Minibinder design against a Pseudonocardiaceae carrier domain-containing protein

Target sequence: MPTPAFDSILLRHLRFAPDGQPLEPDASLRELGLDSMRSVELLFDLEDHYQVTLDEEALNAATFATPRSLYDAVLRAGGSESGALAS

Starting binder, 91 residues: PGPAVRQFREFMDALREFARRGGSEAELRRRAEGPSPRVAFLALAVLDGVLELYREVRDRDGGYRDILLDAVDEEQRKWERELIKFDAAQQ

Predicted structure:
Amino acid sequence: MPTPAFDSILLRHLRFAPDGQPLEPDASLRELGLDSMRSVELLFDLEDHYQVTLDEEALNAATFATPRSLYDAVLRAGGSESGALAS
Amino acid sequence: PGPAVRQFREFMDALREFARRGGSEAELRRRAEGPSPRVAFLALAVLDGVLELYREVRDRDGGYRDILLDAVDEEQRKWERELIKFDAAQQ
């Protein structure tokens, strides 16, 4: 389940992000304005925040389809909320 | 440079040639592929953005090539910084 910390990062990259509304975990990110370039920006921001490198098989459109699918890819790469504060 | 940066630079050179002289979009998509899936993912995203910009500006009276070249240069500077970090982390 995506956390508020994850959602705050994701919202920065959505062209049509709902103001003041929570992100539904299964909402279509493409419909919220996540294009190819924003997906790459988001990828690097998530990797920096969680201190992980996503698996090569996660680098595809399906992974970036919803908040849930993308958060799951971060978890599969070994990300955790406690590790996200390591600097 | 490390291998991710080298692969990305080779693609960005091809994209720059497209901005200067035109060419086949399908060939550019093939040129975005390579041994690093991460670089391919990035290259395809950059390609999509530049092609979208090209379609918006190609009917201008002759300034569109400079607009495209500036965009390519900006994308290259931005993403090389990330790929330098990625290459360093792989050592």

The site on the target is largely helical. Met37, Val40, Leu43, Phe44 and Phe64, with Leu59 from a loop, form a hydrophobic surface bordered by polar residues such as Ser36, Ser39, Glu41, Glu47 and Glu56. The binder meets it with helices 3 and 4. All structures and effects on binding here come from computer prediction, not from measurement.

Each mutant is built on and compared with the incumbent, the best design so far. Edits are always to the binder.

1. Asp48Leu with Lys78Phe is expected to reduce affinity greatly. In the starting binder, Asp48 on helix 3 hydrogen-bonds to target Ser36, and Lys78 on helix 4 forms a salt bridge with target Glu41. Neither hydrophobic replacement can make such bonds, and the mutant has no reliable predicted binding mode. The blame cannot be divided between the edits.

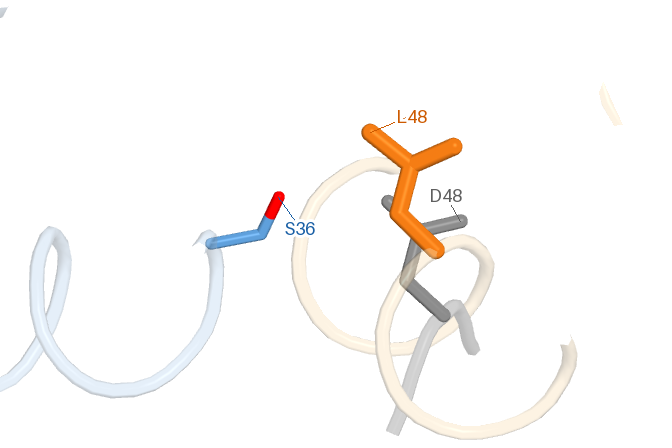
Asp48Leu beside target Ser36, with the old side chain gray, the new one orange and target residues blue, as in all the close-ups. Only one of the repeated predictions is pictured each time, with dashes for its possible hydrogen bonds; the discussion ignores those that don't recur across predictions.

2. Phe41Leu and Ala45Val, both on helix 3, are expected to reduce affinity sharply. Binder Phe41 lies against target Val40, Leu43, Leu59, Asn60 and Phe64, whereas leucine only grazes Leu59. Valine keeps alanine's contacts with target Ser36 and Met37, but the binder's Asp48 loses its hydrogen bond. An underfilled hydrophobic patch and crowding at position 45 are both plausible causes.

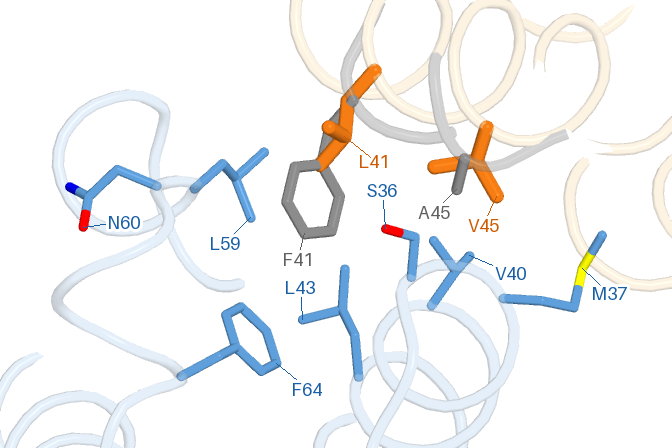
Phe41Leu and Ala45Val with target Ser36, Met37, Val40, Leu43, Leu59 and Phe64.

3. For Leu42Asp with Lys78Arg, a large drop in affinity is expected. No dependable complex is predicted. Aspartate puts a charge where binder Leu42 rested on target Val40, while arginine keeps the positive charge that paired with target Glu41. Chemistry makes the aspartate the likelier culprit, though the edits are not tested apart.

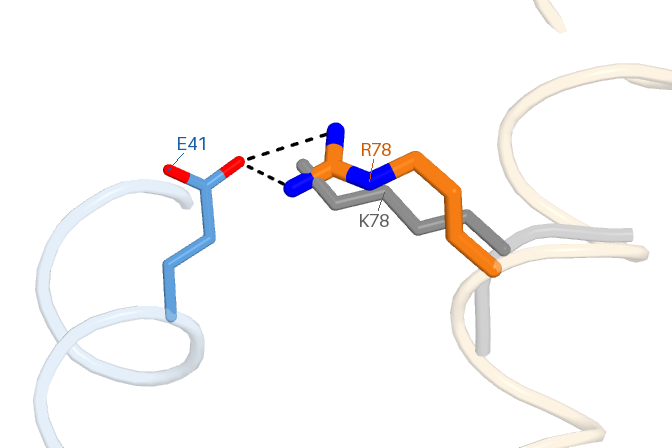
Lys78Arg beside target Glu41.

4. Leu42Phe alone is expected to reduce affinity greatly. The ring keeps leucine's contact with target Val40 and also reaches Phe44, while binder Phe41 gains target Ser39. These added contacts do not explain the loss; the ring may simply fit the space less well than leucine.

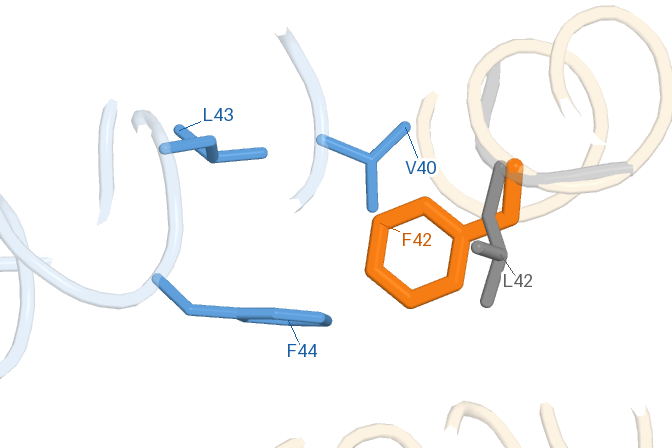
Leu42Phe with target Val40, Leu43 and Phe44.

5. Ala45Arg is expected to weaken affinity severely. Alanine sits against target Ser36 and Met37; arginine touches Ser36 and Val40 and hydrogen-bonds to Ser39. Meanwhile binder Phe41 loses target Val40, and binder Asp48 loses its bond to Ser36. The long side chain seems to make its contacts at its neighbours' expense.

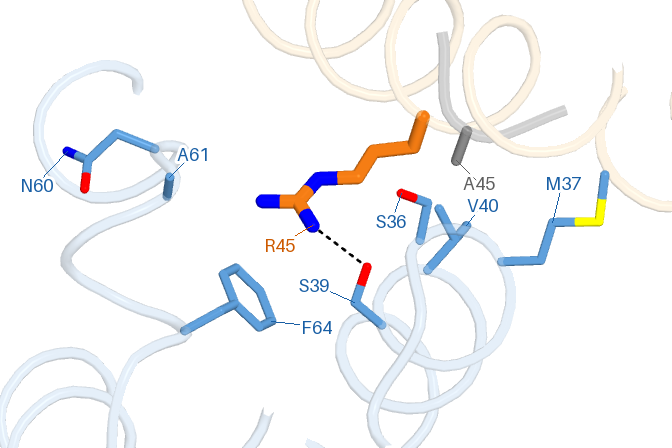
Ala45Arg with target Ser36, Met37, Ser39 and Val40.

6. Ala45Gly with Glu82His is expected to enhance affinity, and this mutant becomes the incumbent. Glycine only brushes target Ser36, Met37 and Val40, while histidine on helix 4 lies against target Phe44, as the glutamate did. Binder Arg38 gains a hydrogen bond to the backbone of target Leu54, and binder Phe41 reaches Ser39. Glycine may let helix 3 settle closer, and histidine removes a negative charge facing an acidic target, but neither edit can be credited alone.

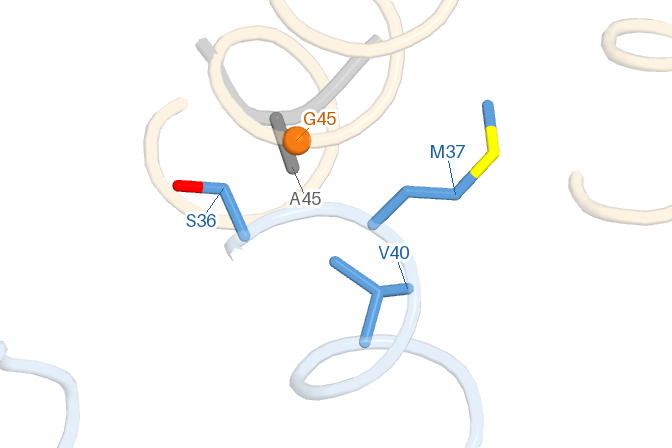
Ala45Gly with target Ser36, Met37 and Val40.

7. Glu75Leu, on helix 4, is also expected to enhance affinity and is carried forward in the new incumbent. Glutamate hardly meets target Met37, whereas leucine packs against it. Binder Trp79 also gains contact with Met37, and binder Leu42 with target Phe44. A hydrophobic side chain presumably covers the exposed methionine better than a carboxylate does.

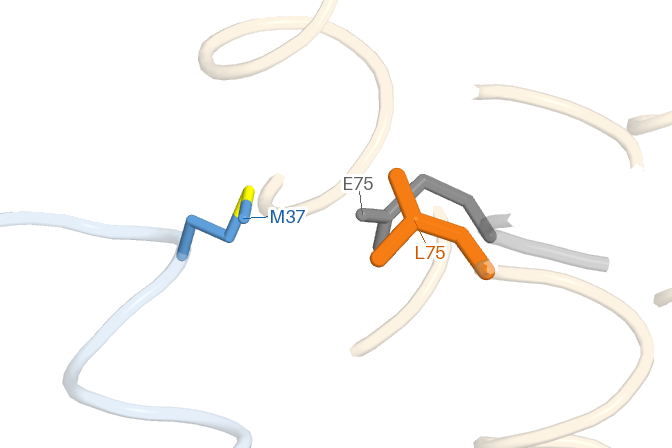
Glu75Leu beside target Met37.

8. Phe41Tyr with Asp48Met is expected to leave affinity about the same, so the incumbent stays. Tyrosine keeps target Val40, Leu59 and Phe64, trades Leu43 for Asn60, and hydrogen-bonds to Ser39. Methionine still touches target Ser36 but cannot replace aspartate's hydrogen bond. That bond appears dispensable here, although a gain from one edit could mask a loss from the other.

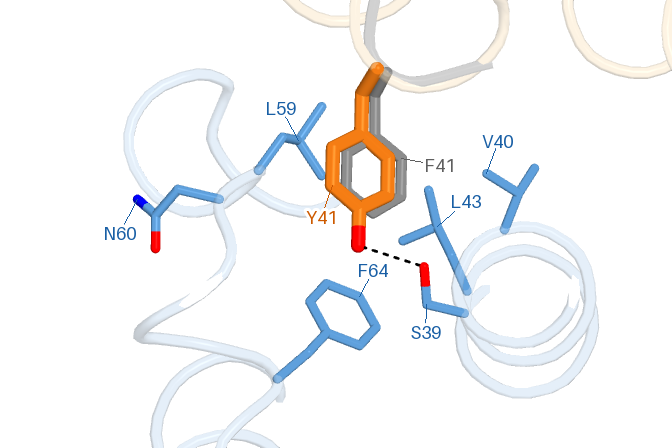
Phe41Tyr with target Ser39, Val40, Leu43, Leu59, Asn60 and Phe64.

9. With Pro37Asn, on helix 3, no real change in affinity is expected. Asparagine rests on target Glu56 as proline did, and the backbones of binder residues 37 and 38 now hydrogen-bond to it. Replacing proline frees a backbone NH, but bonds at this edge of the site may be worth little more than bonds to water. The edit is not kept.

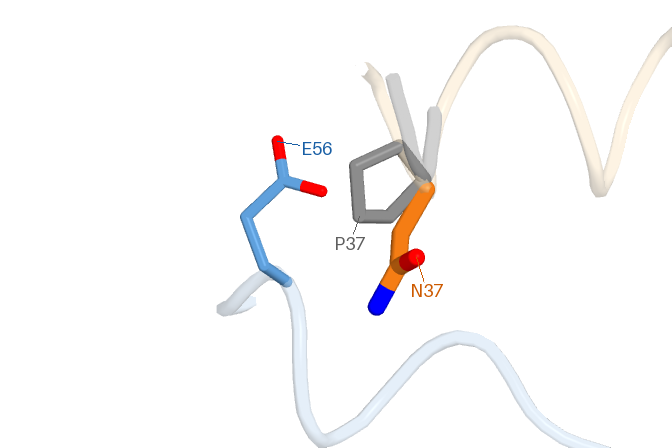
Pro37Asn beside target Glu56.

10. Glu10Ala is expected to make little difference to affinity and is set aside. The position is on helix 1, where neither side chain keeps in contact with the target. A hydrogen bond appears between binder Trp79 and target Glu41, without evident benefit.

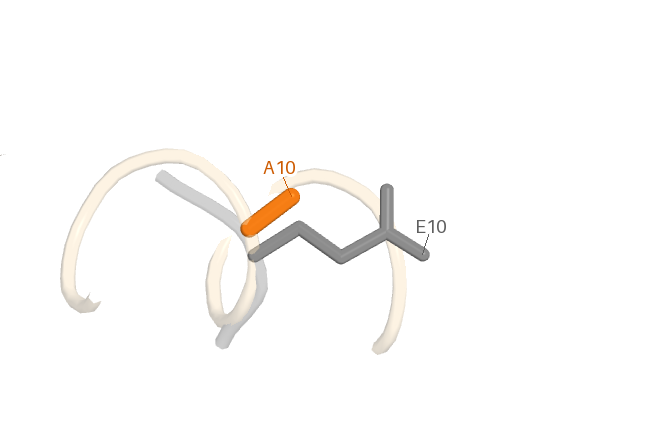
Glu10Ala, with no target residue near enough to draw.

11. Arg38Ile with Leu75Ser is expected to reduce affinity drastically. Arg38, on helix 3, forms a salt bridge with target Glu47 and hydrogen-bonds to the Leu54 backbone. Isoleucine loses both, though it keeps Leu59, touches Glu56 and bonds to it through the backbone. Serine scarcely reaches target Met37, and binder Phe86 leaves target Thr53. Both the lost polar bonds and the uncovered methionine could contribute.

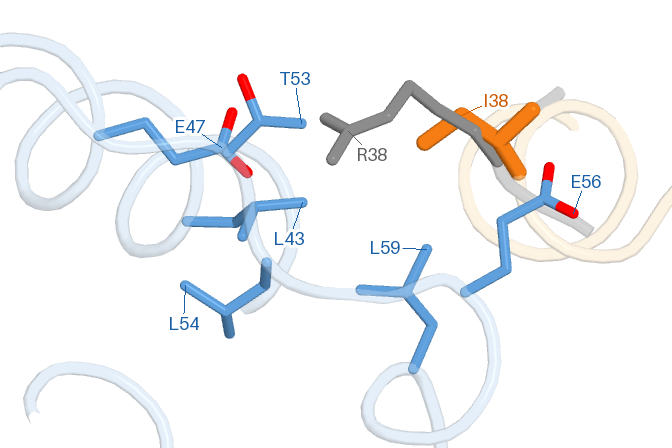
Arg38Ile with target Glu47, Leu54, Glu56 and Leu59.

12. Leu44Ala leaves expected affinity essentially unchanged and is not kept. At this helix 3 position, leucine and alanine alike only skim target Ser36, so there is probably little interface to lose.

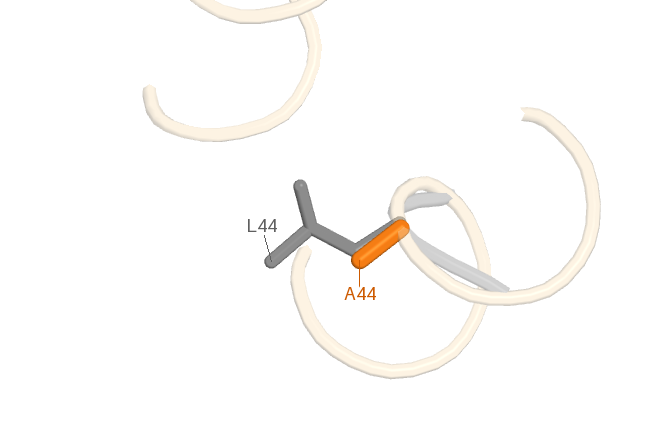
Leu44Ala, with no target residue within drawing range.

13. Leu75Phe is expected to hold affinity about level. Phenylalanine lies on target Met37 just as leucine does, suggesting that either sizeable hydrophobic side chain serves. The incumbent retains leucine.

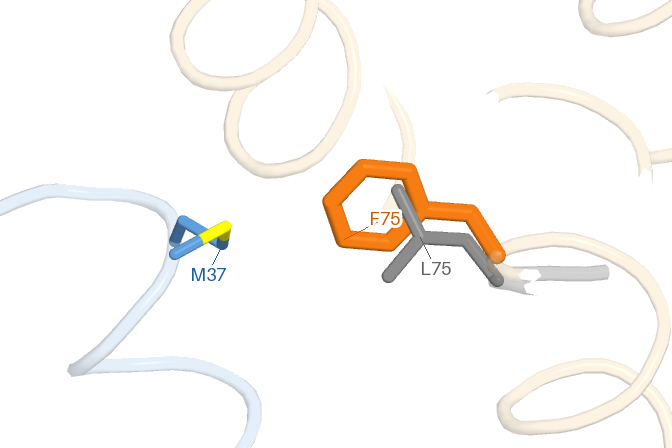
Leu75Phe beside target Met37.

14. Together, Arg38Tyr and Gly45Trp are expected to reduce affinity greatly. Tyrosine hydrogen-bonds to target Glu47 and touches Thr53 and Leu59, but gives up the salt bridge and the bond to Leu54. Tryptophan reaches target Val40, Leu59 and Phe64, while binder Phe41 loses Ser39, Val40 and Leu43. The indole appears to compete with Phe41 for the same surface, though its cost cannot be separated from that of losing arginine.

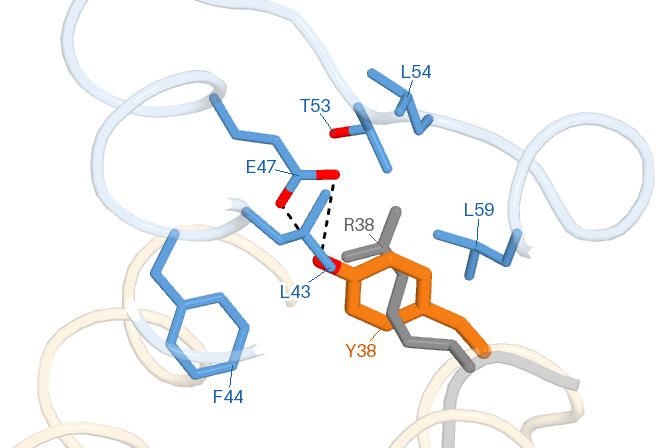
Arg38Tyr with target Glu47, Thr53, Leu54 and Leu59.

15. From Glu27Asp with Glu52Ala, no appreciable shift in affinity is expected. Position 27, on helix 2, has no lasting target contact either way. Binder Glu52, on helix 3, sits near the like-charged target Asp35, and alanine removes that pairing. Any repulsion there seems minor, and neither edit is kept.

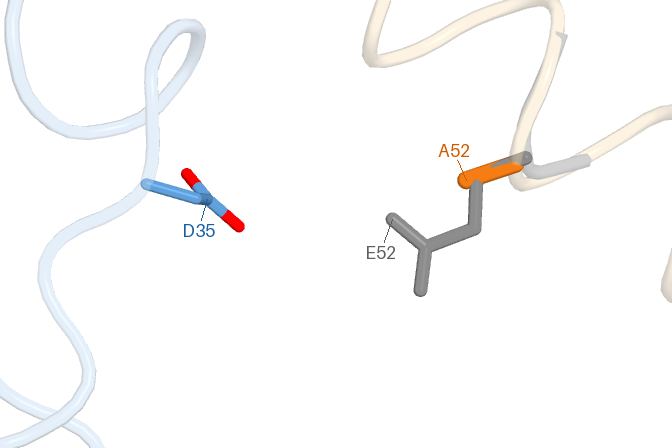
Glu52Ala near target Asp35.

16. Glu52Asp with Leu75Ala is expected to reduce affinity. The shorter aspartate is no longer close to target Asp35, and alanine loses leucine's contact with target Met37. Since changing position 52 seems to matter little in mutant 15, the exposed methionine is the more probable cause.

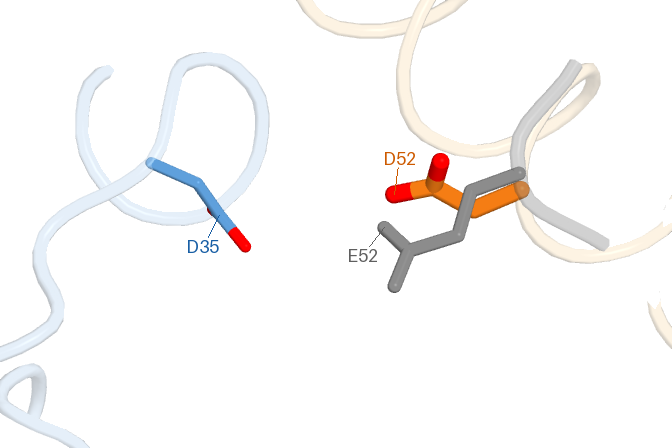
Glu52Asp near target Asp35.

17. Phe41Val with His82Phe brings a steep expected fall in affinity. The prediction yields no trustworthy complex. Valine is probably too short to span the target surface that Phe41 covers, from Ser39 to Phe64. Phenylalanine at 82 might still lie on target Phe44, but cannot make the hydrogen bond to Glu47 that histidine has in the incumbent. Either change could matter.

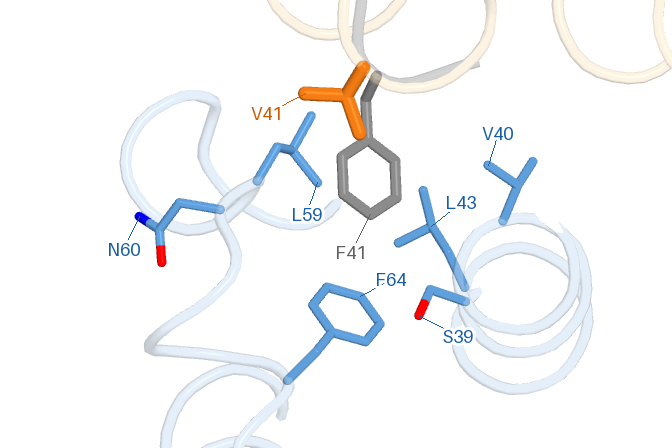
Phe41Val laid onto the incumbent's pose, with target Ser39, Val40, Leu43, Leu59 and Phe64.

18. Gly45Tyr on its own is expected to reduce affinity greatly. Where glycine made only faint contact, tyrosine presses on target Ser36, Ser39 and Val40. Binder Phe41 loses Ser39 and Val40, and binder Asp48 loses its hydrogen bond to Ser36. As with arginine, bulk here seems to displace the neighbouring side chains from the target.

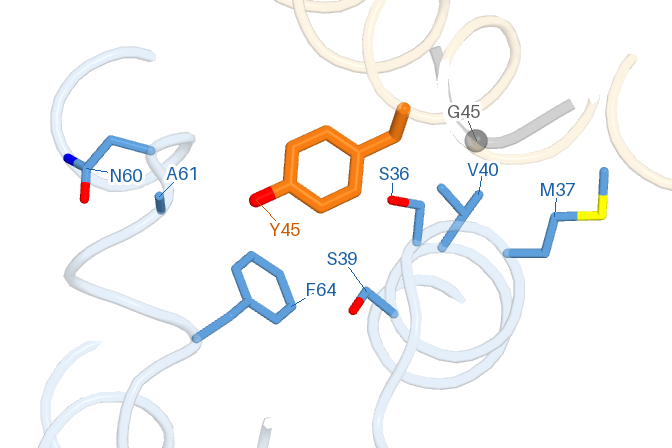
Gly45Tyr with target Ser36, Met37, Ser39 and Val40.

19. Leu44Gln with Trp79Leu is expected to have little effect on affinity, and the incumbent stands. Glutamine, like leucine, only grazes target Ser36. On helix 4, leucine keeps tryptophan's contacts with target Val40 and Phe44 but not those with Met37 and Glu41. The retained hydrophobic contacts may be the ones that count, with binder Leu75 still there to cover Met37.

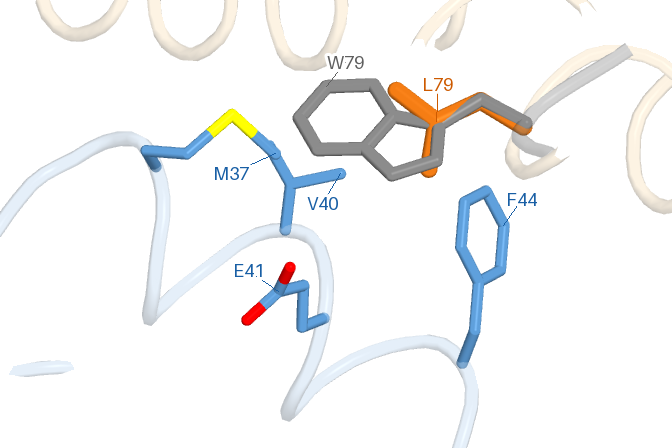
Trp79Leu with target Met37, Val40, Glu41 and Phe44.

The best design is mutant 7, carrying Ala45Gly, Glu75Leu and Glu82His. Its interface is predicted with confidence, and its expected affinity is far higher than that of the starting binder.

Final sequence: PGPAVRQFREFMDALREFARRGGSEAELRRRAEGPSPRVAFLALGVLDGVLELYREVRDRDGGYRDILLDAVDELQRKWERHLIKFDAAQQ

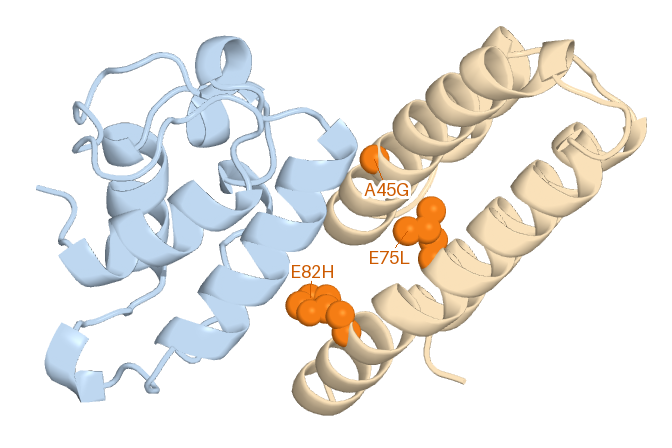
The final complex, with the target pale blue, the binder pale orange and side chains that differ from the start as orange spheres.

Against this target, the predictions favor a hydrophobic centre with closely matched side-chain sizes. Binder position 41 does best with an aromatic ring, phenylalanine or tyrosine, over target Val40, Leu59 and Phe64. Position 42 suits leucine against Val40 and Phe44. Position 45 should stay very small, with glycine in the best design. On helix 4, leucine or phenylalanine at 75 covers target Met37, and tryptophan or leucine at 79 lies on Val40 and Phe44.

Around that centre, the favored design answers the target's acidic residues: binder Arg38 pairs with target Glu47 and bonds to the Leu54 backbone, Lys78 pairs with Glu41, and Lys85 with target Asp48. Binder His82 touches Phe44 and bonds to Glu47. These polar assignments are less certain, since none is tested by a single edit. Binder positions 10, 27, 37, 44 and 52 appear tolerant.

The predictions argue most directly against bulk at 45, phenylalanine at 42 and glutamate at 75. Paired edits also warn against aliphatic side chains at 41, aspartate at 42, small residues at 75 and loss of the arginine at 38. Extra contacts are not favored when they come at the cost of Phe41's seat on the target.